Student: The target is a glycosyl hydrolase family 28-related protein from Paenibacillus, possibly just one domain of it: MKATKLACNEALPFDMPEVELPVFPDCTFNIADFGAIGDGLSDNTEAFASAIEGCASQGGGTVLIPAGLWLTGPIRLQSGIRLHAEAGALVMFSAN

The starting nanobody is: QVQLQESGGGLVQPGGSLRLSCAASGFTVYYFVMGWFRQAPGKEREFVAASIWIRGSTNYADSVKGRFTISTDNAKNTVYLQMNSLNSGDTAVYYCAASYGNPGDVSDPENYNYWGQGTQVTVSS

Predicted structure:
């Protein structure tokens, strides 16, 4: 058996009347895995960008922002990417 | 669709060298943890090497340190394993693997999401 994708590519497989849901790949890219530090002080611009680019490179999915204080510069989203902030997450944008 | 395809395996004499290639499609290797594992008959898959290119770090199993080198060609979206000073203990099927999340322990095969089909390396006189 070929194990090519275990957590991705799952579309909603059922007939769903009257509710239109966005369909995103079932892959989660956590910004902390890309070096983000949720201390309100560390610059996380590159960590956000890297998580987004990695996610986009395999066709999209979810970029997860866990609980914490996340200082960052501008964020550029791409098609097929959902930015999901968990409870307790605060994203702060640098004036610089 | 994500695919990993290993190549470059074969028969080699003790002390010889081989370079394995892992061509990736459907994702960009730069953003992933890329790993090499190997499996001899009747044994569990064994960690060989891993690279987290975005963080600039590499890890090797003790049994291959100094002899094997993992590298990448981002333009070709390909990961390599240069194997030098081969001995009979290196005989195995070699697998390329990729993880998009934080594997925590890069040596644990359960932390990898995508796997290639493997390429046979045989070291014999």
């Amino acid at each position: 058996m070929k194990a090519t994708k275990l957590a991705c590519n799952e579309a909603l497989p059922f007939d769903m009347p009257e509710v239109e849901l966005p369909v995103f790949p079932d892959c989660t890219f956590n910004i902390a895995d890309f070096g983000a530090i949720g201390d309100g002080l560390s610059d996380n611009t590159e960590a956000f960008a890297s998580a987004i680019e990695g996610c986009a490179s395999q066709g999209g999915g979810t970029v997860l922002i866990p609980a914490g204080l996340w200082l960052t510069g501008p964020i550029r989203l791409q098609s097929g990417i959902r930015l999901h902030a968990e409870a307790g997450a605060l994203v702060m944008f640098s004036a610089n | 669709q994500v695919q990993l395809q290993e190549s470059g395996g074969g028969l080699v004499q003790p002390g010889g060298s081989l370079r394995l290639s892992c061509a990736a499609s459907g994702f960009t290797v730069y953003y992933f943890v890329m790993g090499w594992f190997r499996q001899a008959p009747g044994k569990e898959r064994e960690f060989v090497a891993a690279s987290i290119w975005i963080r600039g770090s590499t890890n090797y199993a003790d049994s291959v340190k100094g002899r094997f080198t993992i590298s990448t060609d981002n333009a070709k979206n390909t990961v390599y394993l240069q194997m030098n000073s081969l001995n009979s203990g290196d005989t195995a099927v070699y697998y390329c693997a990729a993880s998009y999340g934080n594997p925590g322990d890069v040596s644990d095969p359960e932390n990898y999401n995508y796997w290639g089909q493997g390429t046979q390396v045989t070291v014999s006189s």

Every structure and binding effect here is computed, not measured.

With each chain numbered sequentially, the first trial swaps Y100→M in the binder's CDR3. What happens?

Tutor: Predicted affinity falls. Y100 rests against the target's C8, C27 and F29, and with methionine the complex cannot be modelled reliably. Methionine is also hydrophobic, but its flexible chain may fit this patch less well than a ring. The starting design remains the current lead.

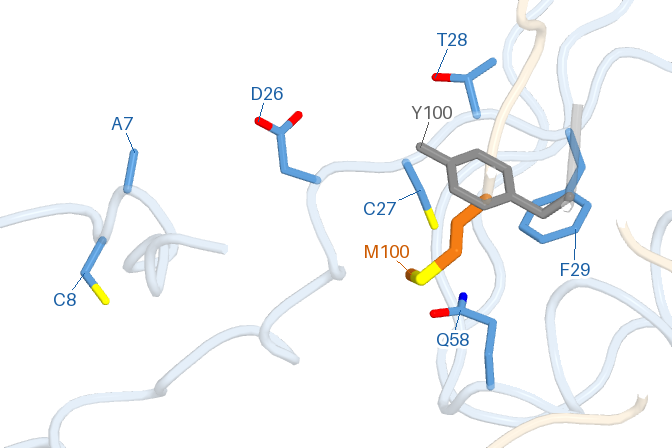
Y100→M near the target's C8, C27 and F29, with the old side chain gray, the new one orange and target residues blue. Throughout, dashed lines are the polar contacts of just the one model drawn; the text counts only contacts that most of the models share.

Student: What about W53→Y + Y100→P + N102→E + N113→H?

Tutor: The combination is expected to enhance affinity and becomes the current lead. The binder shifts on the target. In CDR3, P100 keeps contact with the target's C27 and F29 but leaves C8. Where N102 leaned on the target's D33, E102 forms a backbone-to-backbone hydrogen bond with it. N113 only grazed the target's K5 and L6, whereas H113 lies against D26 and C27 and hydrogen-bonds to the C27 backbone.

Position 53, in CDR2, has no steady contact before or after, and the binder's F32 trades the target's Q58 for G54. Closer engagement of the target loop around C27 may explain the gain, but no single swap can take the credit.

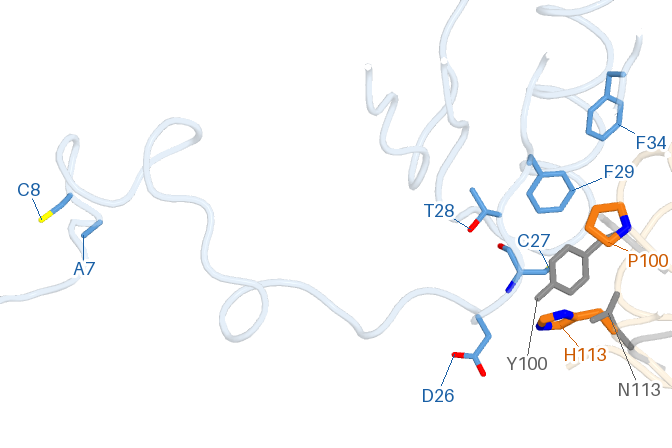
Y100→P and N113→H beside the target's D26, C27 and F29.

Student: How does Y31→R in CDR1 fare?

Tutor: It is expected to reduce affinity sharply. Y31 lies across S50, E53 and G54 on a target helix, and the arginine variant has no dependable pose. Arginine could in principle pair with E53, but glycine leaves a flat spot on a helix that probably suits an aromatic ring better.

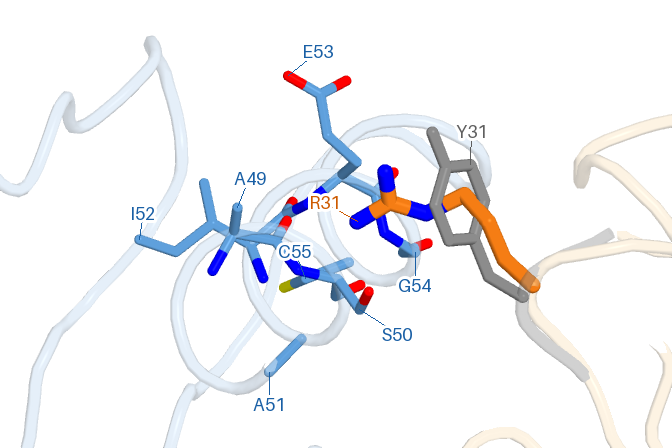
Y31→R, overlaid on the earlier pose, by the target's S50, E53 and G54.

Student: And P103→Y in CDR3?

Tutor: This variant is predicted to bind far more weakly, and its placement is uncertain. P103 only brushes the target's D33, so lost contact explains little. Proline may hold the loop in shape for the neighboring backbone bond, or tyrosine may be too bulky.

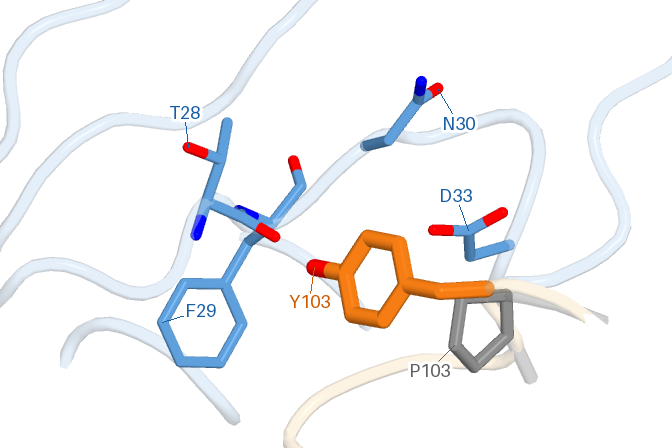
P103→Y, overlaid on the earlier pose, near the target's N30 and D33.

Student: What does E102→V do?

Tutor: The swap is expected to hurt. V102 still makes a backbone hydrogen bond to the target's D33, though no longer the backbone-to-backbone kind, and the binder's F32 regains Q58. Valine branches close to the main chain, which might disturb the local geometry.

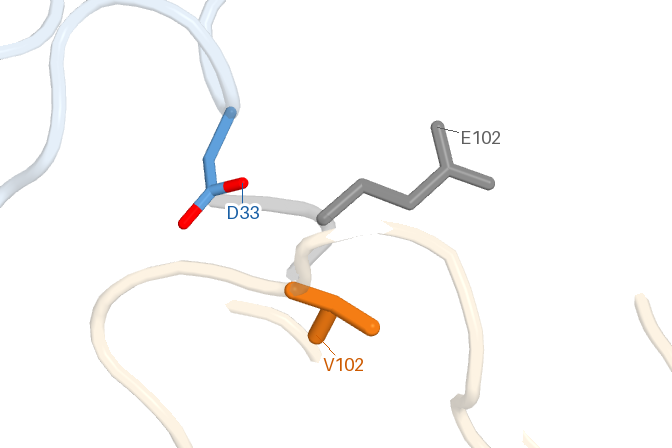
E102→V next to the target's D33.

Student: How about G26→T + F32→K + I54→Y + P103→H?

Tutor: Predicted affinity falls steeply, and no reliable complex emerges. In the current lead, CDR1's G26 skims the target's S57 and Q58, P103 skims D33, and CDR2's I54 has no steady partner. F32 sits against the target's F29 and G54, so putting a charge on that nonpolar surface is a plausible cause, though the swaps cannot be separated.

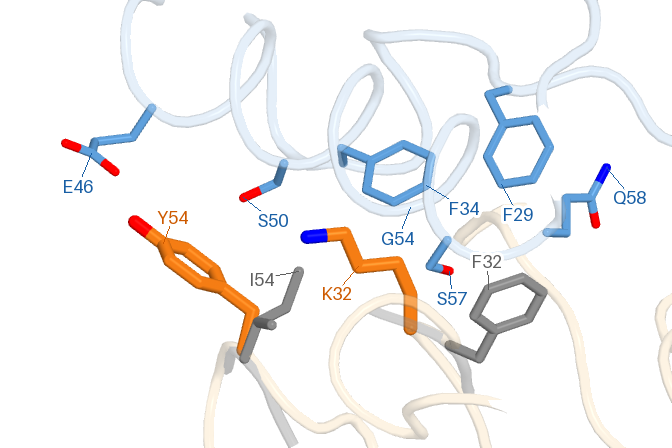
F32→K and I54→Y, overlaid on the earlier pose, with the target's F29, F34 and G54.

Student: What happens with P100→Y, which restores the original residue?

Tutor: It is expected to hurt badly. Tyrosine touches the target's C27 and F29, as proline does, and the binder's F32 regains Q58, but H113 loses its packing against D26 and C27. Compact, rigid proline seems to let H113 settle on the target loop. A residue that serves the starting design need not suit one whose neighbors have changed.

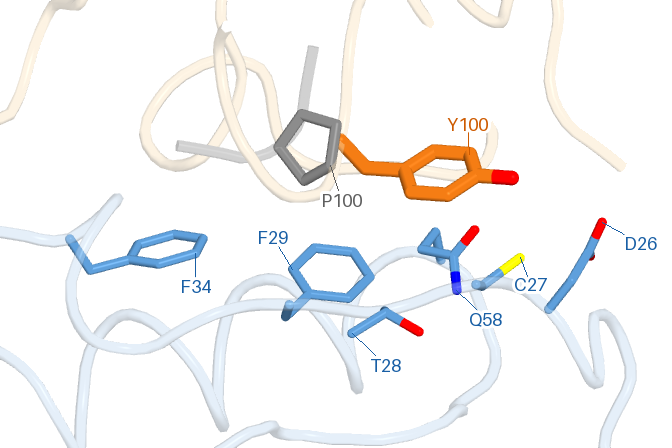
P100→Y among the target's D26, C27 and F29.

Student: And T28→I + Y31→N + E102→M + Y114→F?

Tutor: Together they are expected to reduce affinity greatly, leaving the pose unresolved. All of these positions touch the target in the current lead. CDR1's T28 has a backbone hydrogen bond to S57, Y31 covers the helix, and E102 bonds to D33. CDR3's Y114 lies against C27 and hydrogen-bonds to Q58. Phenylalanine lacks tyrosine's hydroxyl and asparagine lacks its ring, so either loss could contribute.

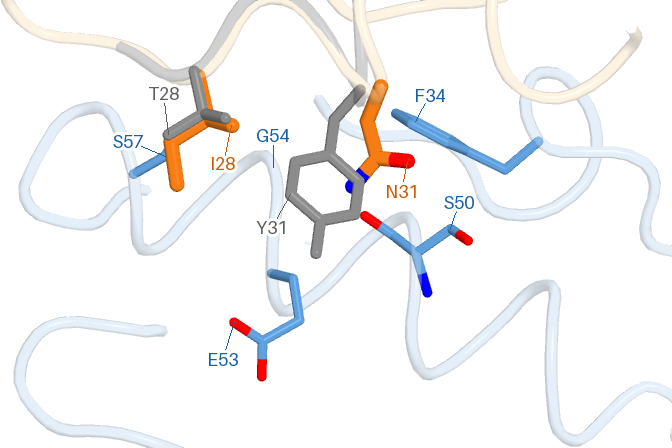
Y31→N and T28→I, overlaid on the earlier pose, along the target's S50, E53, G54 and S57.

Student: What about Y114→S alone?

Tutor: Predicted affinity drops a long way, with no trustworthy pose. Serine keeps a hydroxyl, but it is probably too short to bridge the target's C27 and Q58 as tyrosine does.

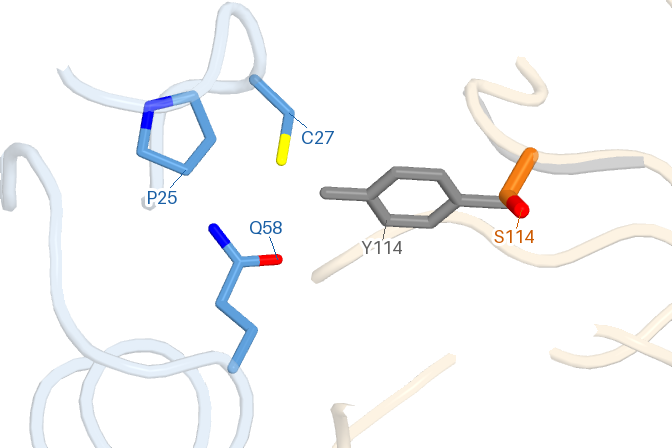
Y114→S, overlaid on the earlier pose, near the target's P25, C27 and Q58.

Student: How does E102→L turn out?

Tutor: The binder is predicted to bind much more weakly and can no longer be placed with confidence. E102 bonds to the target's D33 through its backbone, which leucine could also supply, so the contacts do not explain this. Since valine also fares poorly, the position may prefer a polar side chain facing water.

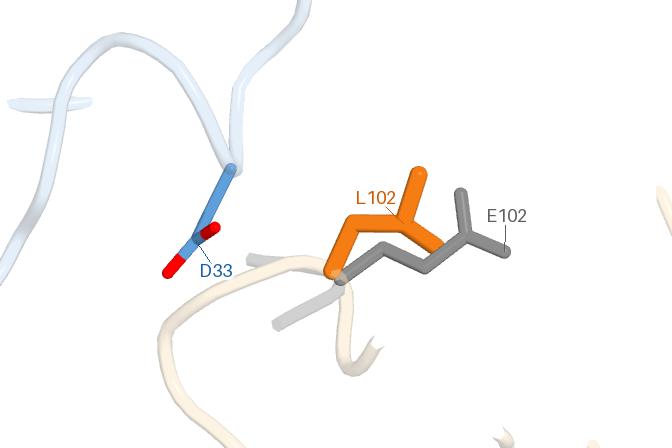
E102→L, overlaid on the earlier pose, beside the target's D33.

Student: What is the effect of H113→G?

Tutor: A large fall in predicted affinity, and an uncertain binding mode. Glycine removes the ring that lies against the target's D26 and C27, and it may loosen the loop enough to cost the hydrogen bond to C27. This swap by itself suggests that histidine matters to the current lead.

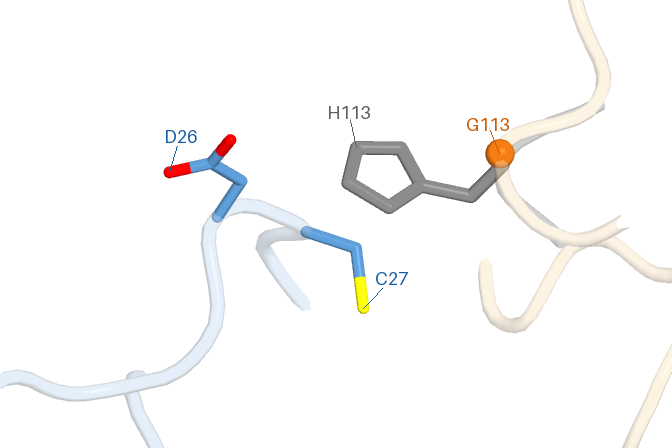
H113→G, overlaid on the earlier pose, by the target's D26 and C27.

Student: And F27→M + T28→G + Y31→G + E102→D?

Tutor: That set is expected to hurt severely, and it yields no convincing complex. Beforehand, the binder's F27, T28 and Y31 line the target helix, meeting Q58, S57 and the S50 to G54 stretch respectively. The swaps strip CDR1 of rings and add flexible glycines, which plausibly undoes that fit. The effect of shortening E102, the partner of the target's D33, cannot be singled out.

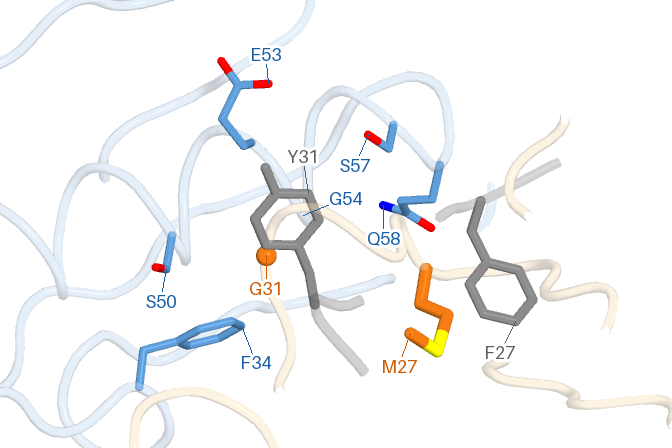
Y31→G and F27→M facing the target's S50, E53, G54 and Q58.

Student: What does Y114→P give?

Tutor: Predicted affinity falls sharply, and the pose is in doubt. Proline has neither the reach nor the hydroxyl to reproduce tyrosine's contacts with the target's C27 and Q58. As with serine, losing the long aromatic side chain is the likely problem.

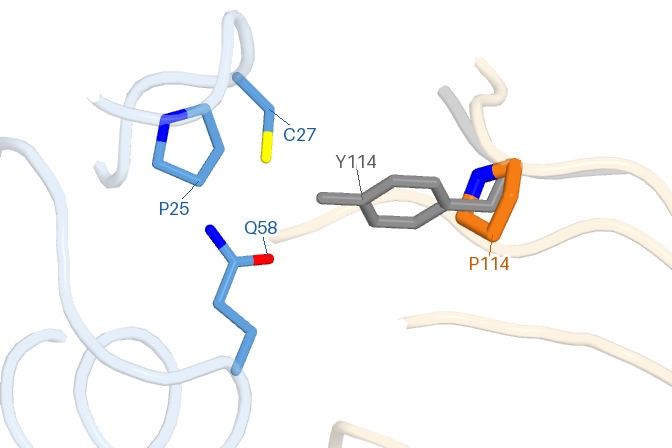
Y114→P, overlaid on the earlier pose, near the target's P25, C27 and Q58.

Student: How about S99→A in CDR3?

Tutor: It is expected to help, and this variant becomes the current lead. Neither serine nor alanine touches the target steadily. However, neighboring P100 now also reaches the target's F34, while the binder's F32 loses G54. Removing the hydroxyl may let CDR3 settle so that proline fits better against the target's aromatic rings.

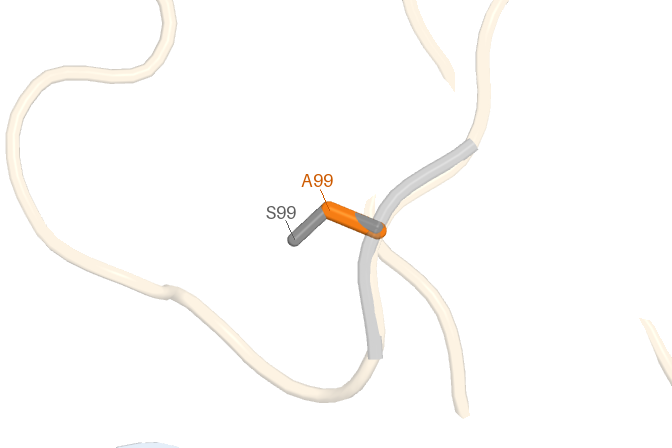
S99→A, with the old binder overlaid on the new pose and no target residue close enough to draw.

Student: What happens with Y31→K?

Tutor: The variant is predicted to bind far more weakly, with no dependable placement. Like arginine, lysine offers a positive charge near the target's E53 but gives up the ring covering S50, E53 and G54. Both results suggest that flat packing matters more here than a possible salt bridge.

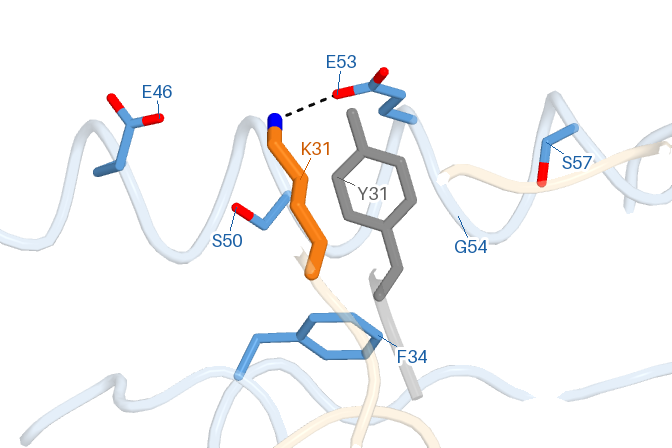
Y31→K beside the target's S50, E53 and G54.

Student: And F32→Y + G101→L + E102→N + P103→L?

Tutor: These swaps are expected to reduce affinity heavily, and the complex is poorly defined. In the current lead, F32 meets the target's F29, while G101 to P103 run past D33, with G101 also grazing F34. Replacing glycine and proline with leucines could crowd or reshape that turn, although the other swaps may share the blame.

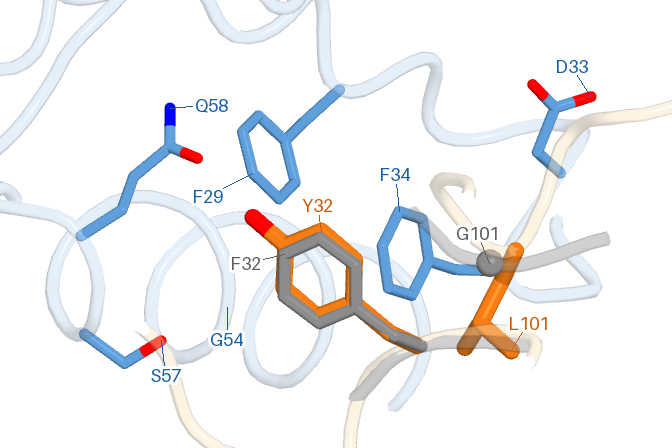
G101→L and F32→Y, overlaid on the earlier pose, near the target's F29, D33 and F34.

Student: What about V33→T in CDR1?

Tutor: Predicted affinity rises, making this the current lead. The binder's position 33 has no steady target contact with either residue, but its Y53 now lies against the target's F34. Threonine is close to valine in shape and adds a hydroxyl, so it may subtly reposition the adjacent CDR2.

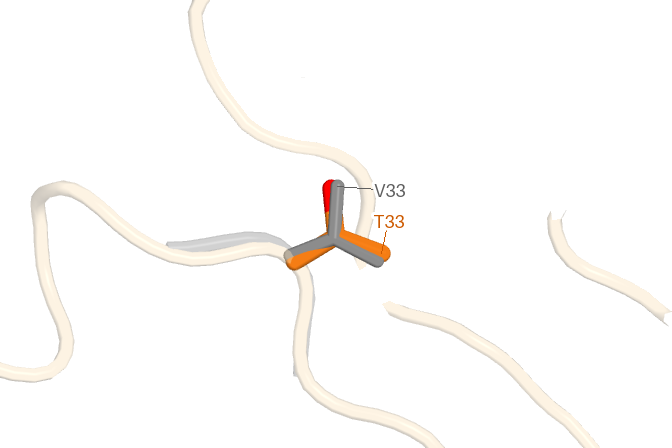
V33→T, with no target residue near enough to be drawn.

Student: How does G26→Y + Y31→Q + Y53→K + P100→R fare?

Tutor: It is expected to hurt greatly, and no reliable pose is found. Before the swaps, Y53 contacts the target's F34 and hydrogen-bonds to S50, P100 nestles against C27, F29 and F34, and Y31 covers the helix. Flexible polar or charged chains probably suit those surfaces poorly. G26, which skims the target's S57 and Q58, also gains bulk, and the individual effects are unknown.

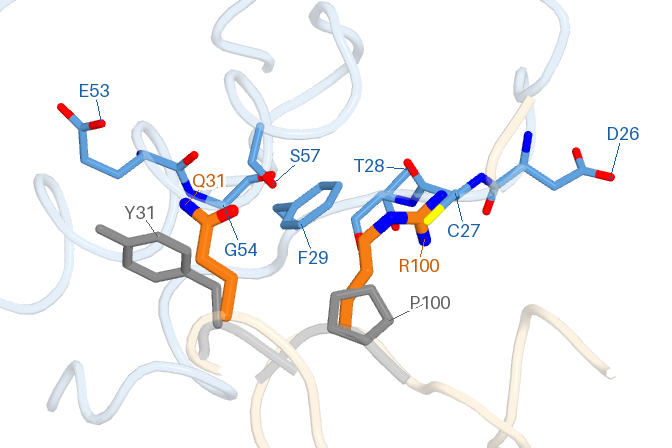
P100→R and Y31→Q, overlaid on the earlier pose, with the target's C27, F29, E53 and G54.

Student: Which design comes out best overall?

Tutor: The one carrying V33→T + W53→Y + S99→A + Y100→P + N102→E + N113→H. It is predicted to bind far more tightly than the starting design, and its interface is modelled with confidence. Its sequence is: QVQLQESGGGLVQPGGSLRLSCAASGFTVYYFTMGWFRQAPGKEREFVAASIYIRGSTNYADSVKGRFTISTDNAKNTVYLQMNSLNSGDTAVYYCAAAPGEPGDVSDPENYHYWGQGTQVTVSS

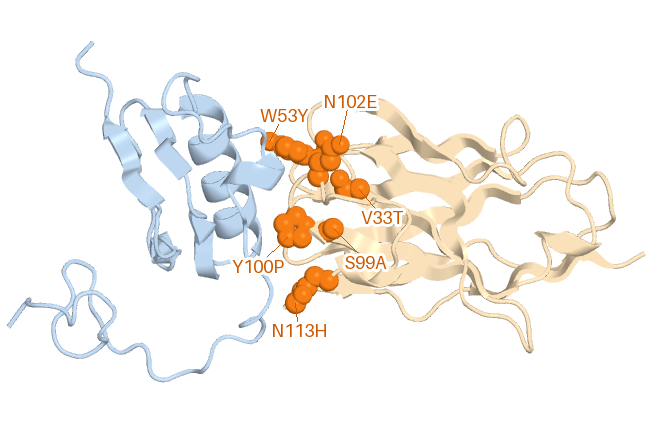
The whole final complex, with the target pale blue, the binder pale orange and side chains that differ from the start as orange spheres.

Student: So what does this target want from a binder?

Tutor: The predictions favor rings laid against its helix and the loop around C27. Along the helix, the binder's Y31 covers S50, E53 and G54, F27 meets Q58, and the T28 backbone bonds to S57. On the loop, the binder's H113 rests against D26 and C27, while Y114 links C27 to Q58. The target's C27, F29 and F34 appear to suit a compact proline at binder position 100, with F32 also on F29 and Y53 on F34 and S50. Beside the target's D33, glutamate at 102 and proline at 103 are preferred over the alternatives tried.

Support is firmest at binder positions 31, 100, 102, 103, 113 and 114, where single swaps are informative. The predictions argue against long positive side chains at 31, aliphatic ones at 102, tyrosine at 103 or at 100 in this pose, and small residues at 113 or 114. They also favor alanine at 99 and threonine at 33, modest changes that seem to improve the fit of other residues without steady target contact of their own.